# Mutating a nanobody against a Hyphomonas Rrf2 family regulator

The target was an Rrf2 family transcriptional regulator from unclassified Hyphomonas, possibly a single domain of it.

Target sequence: MRLTSFTDYGLRMLMRMAAAPDCSLSTAQLSEEFGLSRNHLAKIMQRLVEAGVVTTRRGAGGGARLVTAPQNLKLGDLVEILEDGQALVECFANGGGSCSIIRHCRLRTRLQSAGDAFLADLNQSTLADISLASTKI

Starting nanobody, numbered sequentially like the target: QVQLQESGGGLVQAGGSLRLSCAASGITLKEVNAAWYRQTPGKQRERIAIIFSSDIRFYVDSVKGRFTISRDDAKNTMYLQMNSLIPEDTAVYYCNLRNYSSSRREYFWGRGTQVTVSS

Predicted starting complex, target first:
């Protein structure tokens, strides 16, 4: 089971916001802290804003912050959002359309069931539970 | 005992609208993740919209801007408002509940409702 780099950085950004939920973090600050290009950060941020996880504001005092308290955001739900509902069946992300051919549909079904169990296990934790207590990030 | 009742499907002309309902009993919708799936013959079910217990909502690209998922906590009912329907939206639509609570992991499916979009 492997998460995409998009989800990895998305989770890191969310953990950073959860460490300071009352503060807006600038996109420049996030880009610098994670070593992430502004274009890459923008794509991740767009996904989170569209899902309603993060809100952004422009201007002085602007930036990104969580829409709801970190304890209300279950970890598995966040992974599902960042993976665009396709995260855990990697073979379909790389090749597409072979599910109908033979044993692939049975394998796909088994892998989807395992992926659901993975998300359910992650949902035993919230973003608050994994947020950084450290001053580094 | 958890029961899901879907309604609102039917035949509609392209460009039209439908509103699907999924009434739940035996489980509180506000406390679970709820989703709409659709299935065309010969294909696997596709999740098209989800509303999380946190009220976060997510849509696949093919329905963004056209479909809206919502939940009425007082009626314990989930909805899918489908606007600007196209023939490609023809499918059986299912409601699905996912309870990932620390004490139980449960999935519940509705029986499905047919939506047919004529050109």
């Amino acid at each position: 089971m492997r998460l995409t780099s998009f989800t990895d950085y998305g989770l890191r950004m969310l953990m950073r916001m959860a460490a300071a939920p009352d503060c807006s973090l600038s996109t420049a600050q996030l880009s610098e802290e994670f070593g992430l290009s502004r274009n890459h950060l923008a794509k991740i941020m767009q996904r989170l804003v569209e899902a309603g996880v993060v809100t952004t504001r422009r201007g002085a005092g602007g930036g990104a912050r969580l829409v709801t308290a970190p304890q209300n955001l279950k970890l598995g739900d966040l992974v599902e959002i960042l993976e665009d509902g396709q995260a855990l069946v990697e073979c379909f992300a790389n090749g597409g359309g072979s599910c109908s051919i033979i044993r692939h549909c049975r394998l796909r079904t088994r892998l989807q069931s395992a992926g659901d169990a993975f998300l359910a296990d992650l949902n035993q934790s919230t973003l608050a539970d994994i947020s950084l207590a450290s001053t580094k990030i | 005992q958890v029961q899901l009742q879907e309604s609102g499907g039917g035949l509609v002309q392209a460009g039209g609208s439908l509103r699907l309902s999924c009434a739940a009993s035996g489980i509180t919708l506000k406390e679970v993740n709820a989703a709409w799936y659709r299935q065309t013959p010969g294909k696997q079910r596709e999740r098209i919209a989800i509303i999380f217990s946190s009220d976060i909502r997510f849509y696949v690209d093919s329905v963004k801007g056209r479909f809206t998922i919502s939940r009425d906590d007082a009626k314990n009912t989930m909805y899918l408002q489908m606007n600007s329907l196209i023939p490609e939206d023809t499918a059986v639509y299912y409601c699905n509940l996912r309870n990932y609570s620390s004490s139980r992991r449960e999935y519940f499916w509705g029986r499905g409702t047919q939506v047919t979009v004529s050109s």

All structures and binding effects here were computed rather than measured, and would need testing by experiment.

## Round 1: Tyr100His

Tyr100, in the binder's CDR3, lay against the target's helical residues Leu119, Ala120 and Asn123. With histidine there, the predicted interface was about as stable as before, and the parent sequence (the best design so far) stayed unchanged.

His100 only grazed Asn123. Elsewhere, binder Ile56 reached target Leu73, and binder Arg57 formed a backbone-to-backbone hydrogen bond with target Ala51. These gains may have offset the smaller ring's lost packing.

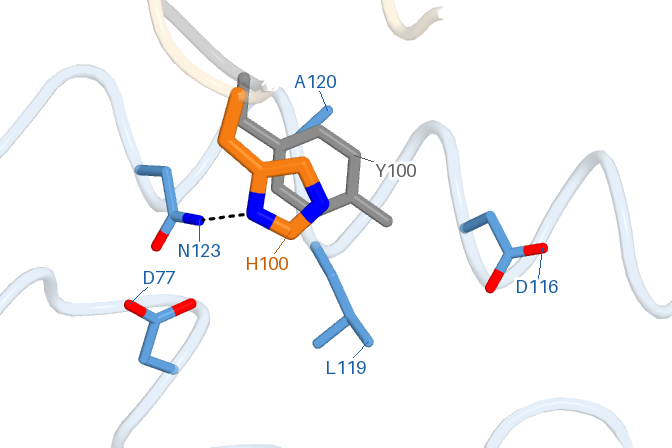
Tyr100His near target Leu119, Ala120 and Asn123, with the old side chain in gray, the new one in orange and target residues in blue. Throughout, dashed lines are the polar contacts of just the one model drawn; only those that persist from model to model count as bonds in the text.

## Round 2: Tyr107Phe

Tyr107, also in CDR3, rested on target Asp116. Predicted binding after Tyr107Phe was on par with that of the parent sequence, and the mutation was set aside.

Phe107 hardly reached Asp116, which formed a salt bridge with binder Arg98 instead. The tyrosine hydroxyl appeared dispensable.

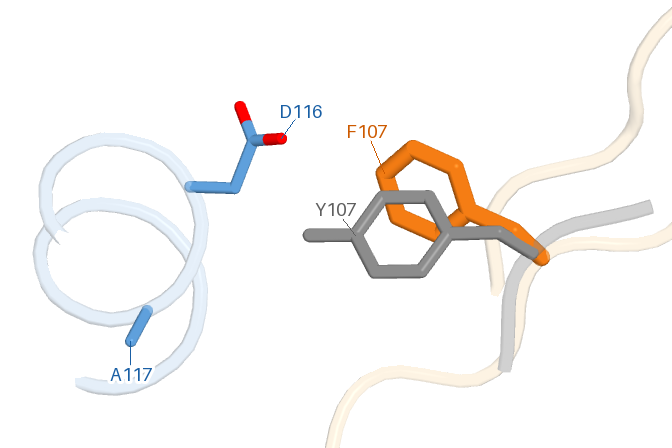
Tyr107Phe with target Asp116 and Ala117.

## Round 3: Tyr107Glu

The same tyrosine, lying against target Asp116, was changed to glutamate. Modelled engagement of the target improved, and this variant became the parent sequence.

Glu107 made no lasting target contact, and the nanobody shifted its pose. Binder Ile56 met target Leu73, and binder Arg57 bonded to the backbone of target Ala51. Replacing a bulky ring with an acid near Asp116 may have favored a different seating. The new contacts alone did not explain the gain, since both had also appeared in round 1.

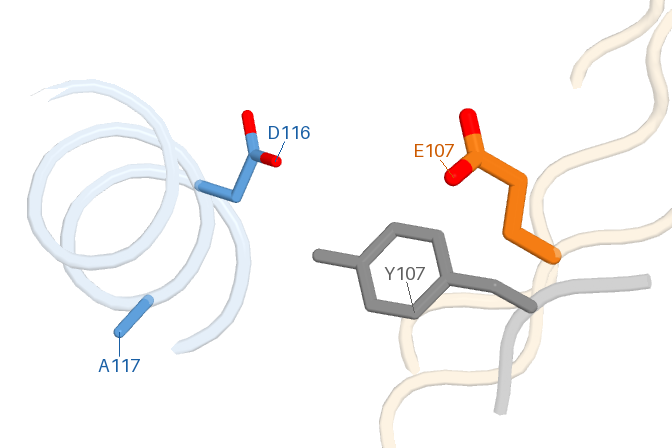
Tyr107Glu with target Asp116 and Ala117.

## Round 4: Phe58Arg

Phe58, in the binder's CDR2, touched target Arg47, Ile81 and Asp84, a largely charged setting for an aromatic ring. Judged against the parent sequence, the Phe58Arg variant had a firmer predicted hold, and it was carried forward.

Arg58 formed salt bridges with target Glu50 and Asp84 while lying against Ala51 and Ile81. Arginine's long stem and charged tip probably suited this mixed surface well enough to outweigh the like charge of nearby target Arg47. Binder Tyr100 gained contact with target Leu119, while the Ile56 and Arg57 contacts acquired in round 3 were lost.

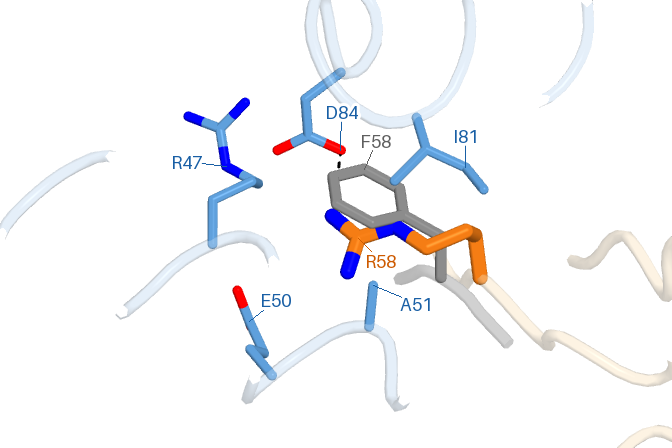
Phe58Arg among target Arg47, Glu50, Ala51, Ile81 and Asp84.

## Round 5: Tyr100Leu

Binder Tyr100 now sat against target Asp116, Leu119 and Ala120. After Tyr100Leu, the modelled interface was less stable, so tyrosine stayed.

Leu100 touched the same residues, binder Ile56 regained target Leu73, and binder Arg98 paired with target Asp116. The contacts therefore did not account for the decline. A broad, flat ring may simply have fitted this helix face better than a branched side chain.

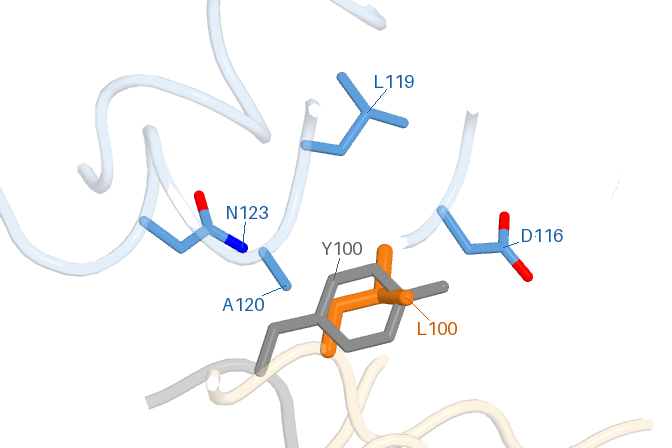
Tyr100Leu beside target Asp116, Leu119, Ala120 and Asn123.

## Round 6: Tyr100Arg

Arginine was next to replace the tyrosine facing target Asp116, Leu119 and Ala120. Binding was predicted to be worse than that of the parent sequence, and the mutation was dropped.

Arg100 kept contact with Leu119 and Ala120 and formed salt bridges with target Glu80 and Asp116. Burying a charge and immobilizing a flexible side chain both carry costs, and the new pairs apparently could not make up for losing the ring.

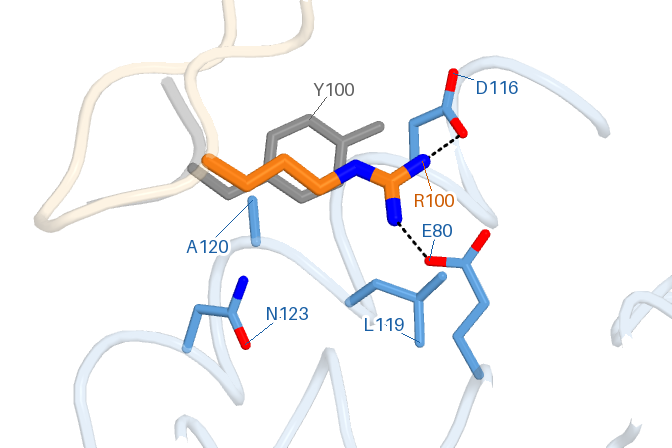
Tyr100Arg with target Glu80, Asp116, Leu119 and Ala120.

## Round 7: Arg58Gln + Tyr100Ile

Binder Arg58 bridged target Glu50 and Asp84, and binder Tyr100 covered target Asp116, Leu119 and Ala120. Changing them to glutamine and isoleucine reduced predicted engagement, and neither mutation was kept.

Gln58 lay against target Ile81 and Asp84, hydrogen bonding to the backbone of the former and to the latter, but the salt bridges were gone. Ile100 touched only target Asn123, while binder Arg98 again paired with Asp116. The lost charge, the lost ring or both could have been responsible.

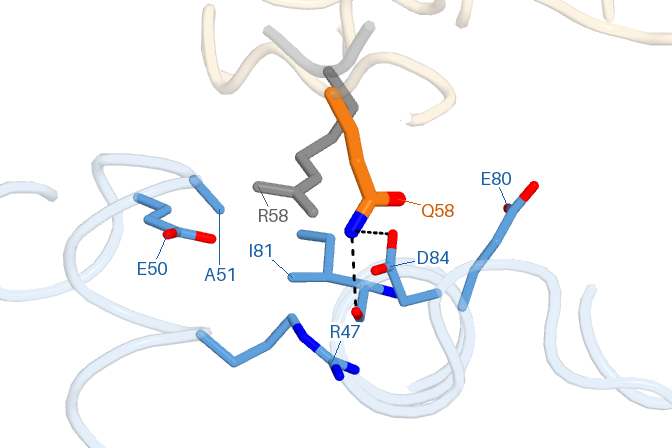
Arg58Gln among target Arg47, Glu50, Ile81 and Asp84.

## Round 8: Phe52Leu + Ser53Asp

In CDR2, Phe52 nestled against the target's helical Asp77, Glu80 and Ile81, while Ser53 brushed target Lys74 and Asp77. The double mutant's predicted hold was far looser than that of the parent sequence, and it was discarded.

The nanobody could not be placed reliably, so no new contacts could be read. Losing the ring or adding an acid near Asp77 might each have done harm, and this round could not separate them.

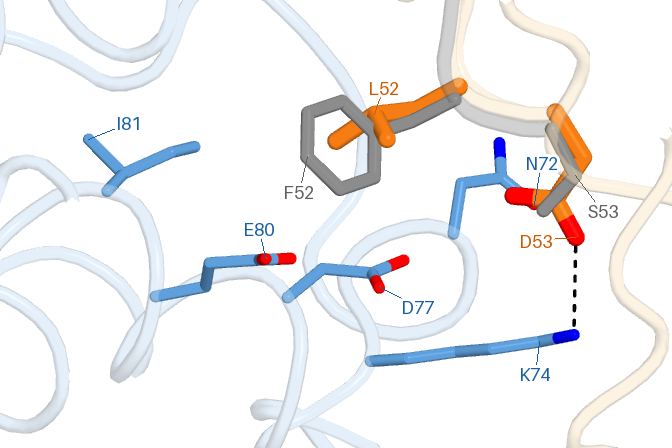
Phe52Leu + Ser53Asp with target Lys74, Asp77, Glu80 and Ile81.

## Round 9: Phe52Leu

Leucine alone replaced the phenylalanine lying across target Asp77, Glu80 and Ile81. The interface was predicted to be much less stable, and Phe52 was retained.

Again no dependable pose emerged. Phe52Leu was thus enough to cause a large decline without Ser53Asp. The ring probably anchored the nanobody by covering Ile81 and the nonpolar stems of the neighboring acids, an area leucine could not span.

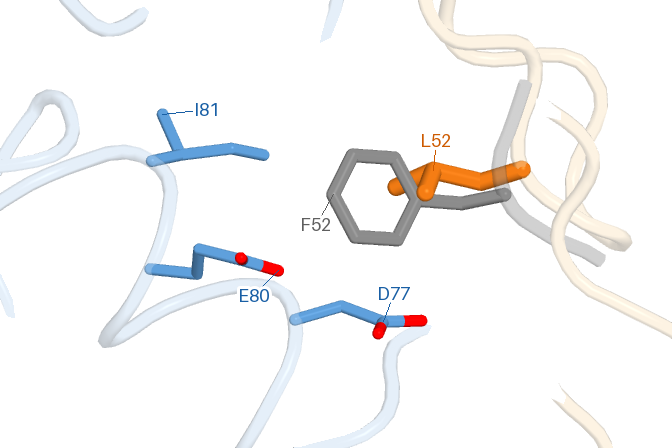
Phe52Leu with target Asp77, Glu80 and Ile81.

## Round 10: Tyr100His

Histidine returned to position 100, now in a binder carrying Glu107 and Arg58, where the tyrosine touched target Asp116, Leu119 and Ala120. Computed binding was worse than that of the parent sequence, which remained in place.

His100 contacted only Ala120, and the compensating contacts of round 1 did not appear. A mutation tolerated in the starting design had become costly, perhaps because the shifted pose relied more on the larger ring.

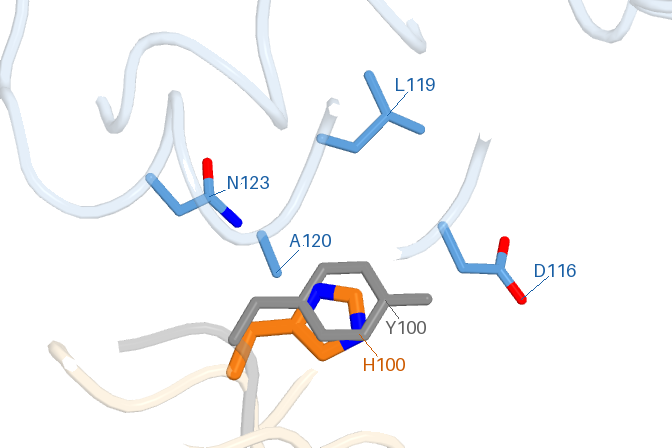
Tyr100His beside target Asp116, Leu119, Ala120 and Asn123.

## Round 11: Ile56Pro + Ser102Gly

Ile56, in CDR2, contacted a nonpolar patch formed by target Ala51, Val53 and Ile81. Ser102, in CDR3, skimmed target Ala120 and Gln124. Together the mutations improved predicted engagement, and both entered the parent sequence.

Pro56 stayed against Val53 and Ile81, and binder Arg57 recovered its backbone hydrogen bond with target Ala51. Gly102 remained as peripheral as the serine. Proline may have steadied CDR2 for that bond, or glycine may have eased a turn in CDR3. Neither was tested alone, so the gain belonged to the pair.

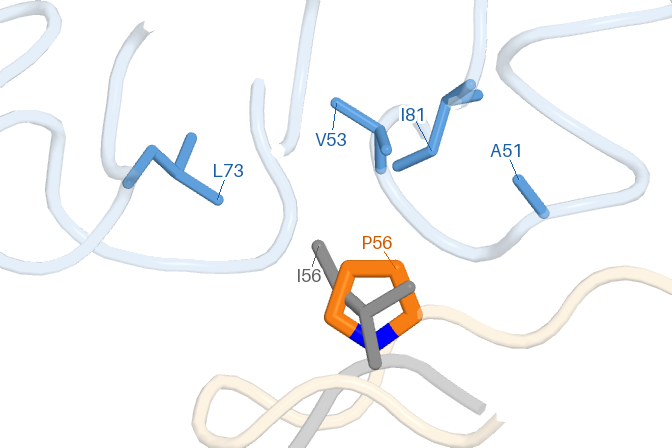
Ile56Pro with target Ala51, Val53, Leu73 and Ile81.

## Round 12: Arg104Lys

Arg104, in CDR3, made only glancing contact with target Ala120. With lysine there, the predicted hold was neither firmer nor looser, and arginine stayed.

Lys104 likewise just brushed Ala120. Swapping one long, positive side chain for another probably mattered little at the rim of the interface.

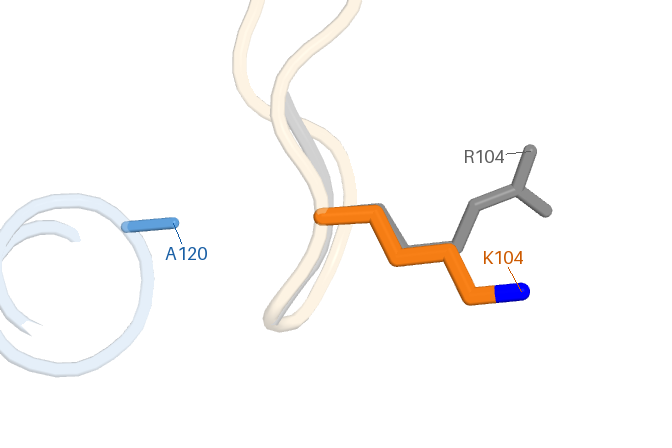
Arg104Lys near target Ala120.

## Round 13: Ala34Leu

Ala34, in CDR1, had no consistent contact with the target. After Ala34Leu, the modelled interface was about as stable as before, and the mutation was not adopted.

Leu34 also stayed clear of the target. Binder Ser54 came to rest against target Asn72 and hydrogen bonded to its backbone, but this indirect change brought no evident benefit.

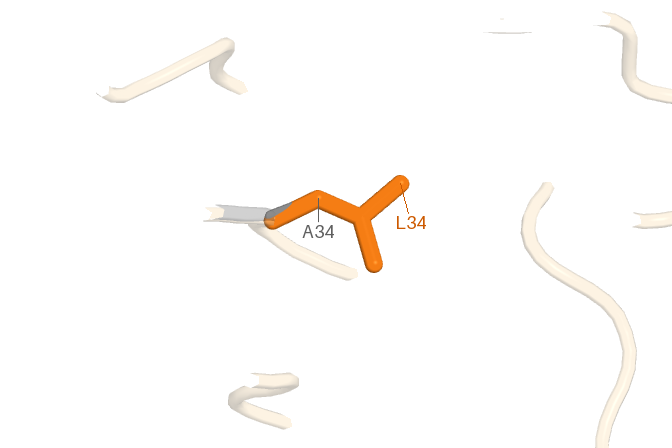
Ala34Leu, with no target residue close enough to be drawn.

## Round 14: Arg57Thr + Asn99Glu

Arg57, in CDR2, shared a backbone hydrogen bond with target Ala51, while Asn99, in CDR3, had no regular target partner. The double mutant's expected binding was on par with that of the parent sequence, which was kept.

Thr57 preserved the bond and Glu99 remained unengaged, so little had changed at either site. A new backbone hydrogen bond between binder Ser54 and target Thr68 gave no clear advantage.

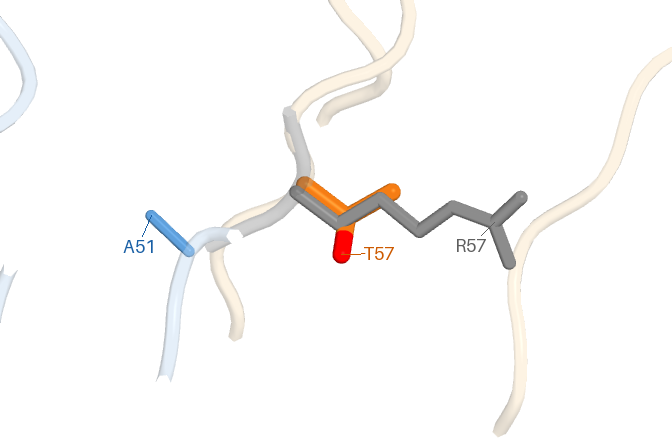
Arg57Thr beside target Ala51.

## Round 15: Arg57Thr

Threonine alone replaced the arginine whose backbone bonded to target Ala51. Predicted engagement was comparable to that of the parent sequence, so Arg57 remained.

The bond survived again. Because it used main-chain atoms, the side chain's length and charge seemed to matter little, and the previous tie was unlikely to have hidden large opposing effects.

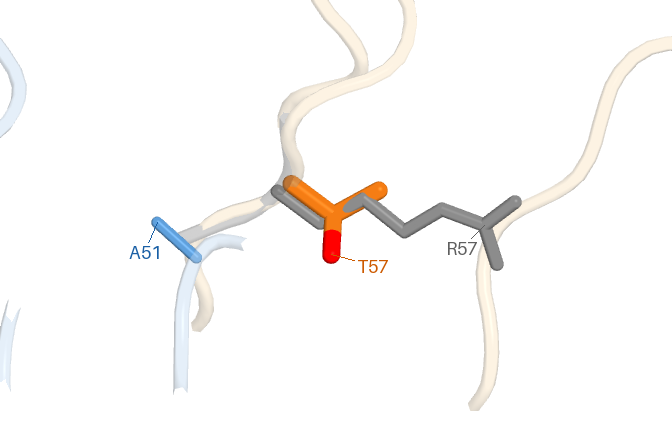
Arg57Thr on its own, beside target Ala51.

## Round 16: Ser103Ala

Ser103, in CDR3, lightly touched target Ala120 and Gln124. The Ser103Ala variant's computed hold matched that of the parent sequence, and the serine stayed.

Ala103 grazed the same residues and target Asp121, while binder Pro56 picked up contact with target Ala51. The serine hydroxyl evidently contributed little at this edge.

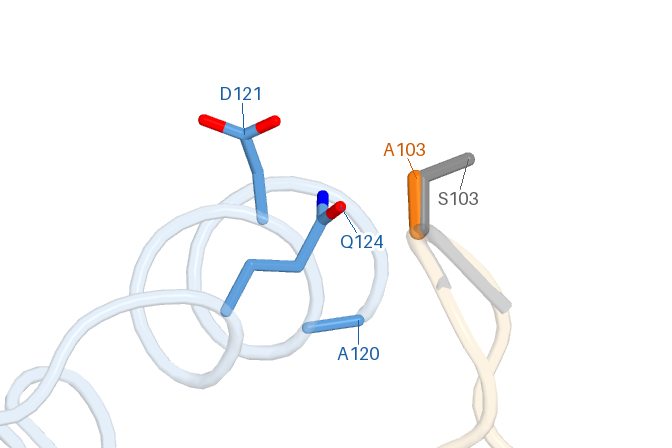
Ser103Ala near target Ala120, Asp121 and Gln124.

## The final design

The best design came from round 11 and carried Ile56Pro + Phe58Arg + Ser102Gly + Tyr107Glu. It was predicted to bind far better than the starting nanobody, with a confidently modelled interface.

Final sequence: QVQLQESGGGLVQAGGSLRLSCAASGITLKEVNAAWYRQTPGKQRERIAIIFSSDPRRYVDSVKGRFTISRDDAKNTMYLQMNSLIPEDTAVYYCNLRNYSGSRREEFWGRGTQVTVSS

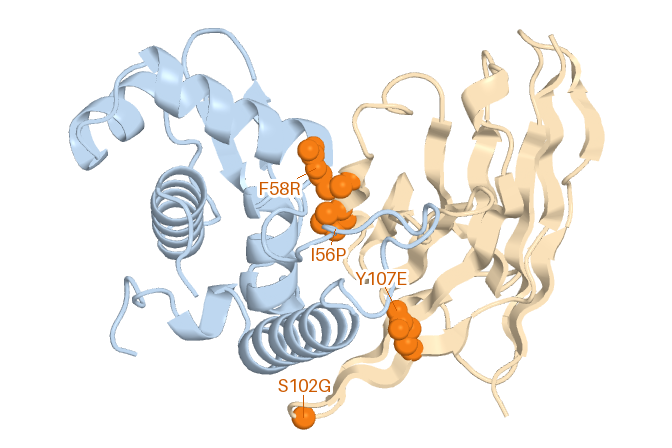
The whole final complex, with the target in pale blue, the binder in pale orange and the side chains that differ from the start as orange spheres.

## What this target wants from a binder

The predictions favored an aromatic anchor surrounded by polar partners for the target's acids. Binder Phe52 covered target Asp77, Glu80 and Ile81, and replacing it with leucine was the most damaging single mutation. Around it, binder Asn33 hydrogen bonded to target Asp77, binder Arg47 (framework) and Arg98 paired with target Glu80, and binder Arg105 paired with target Asp116. Those polar positions were never mutated, so their importance was inferred from contacts alone.

At binder position 58, the models preferred arginine to phenylalanine, probably because it reached both target Glu50 and Asp84. Next to it, the nonpolar Pro56, favored together with Gly102, covered target Val53 and Ile81, and position 57 supplied a backbone bond to target Ala51 as either arginine or threonine. Position 100 did best with tyrosine against the helix bearing target Ala120. Position 107 did better as an unengaged glutamate than as an aromatic residue.

The predictions argued against shrinking Phe52 or, in the improved binder, replacing Tyr100 with leucine, arginine or histidine. The mutations tried at binder positions 34, 99, 103 and 104 offered no clear gain. Nor were extra salt bridges a dependable guide: arginine accompanied a predicted gain at position 58 but a loss at position 100, even though it found acidic partners at both.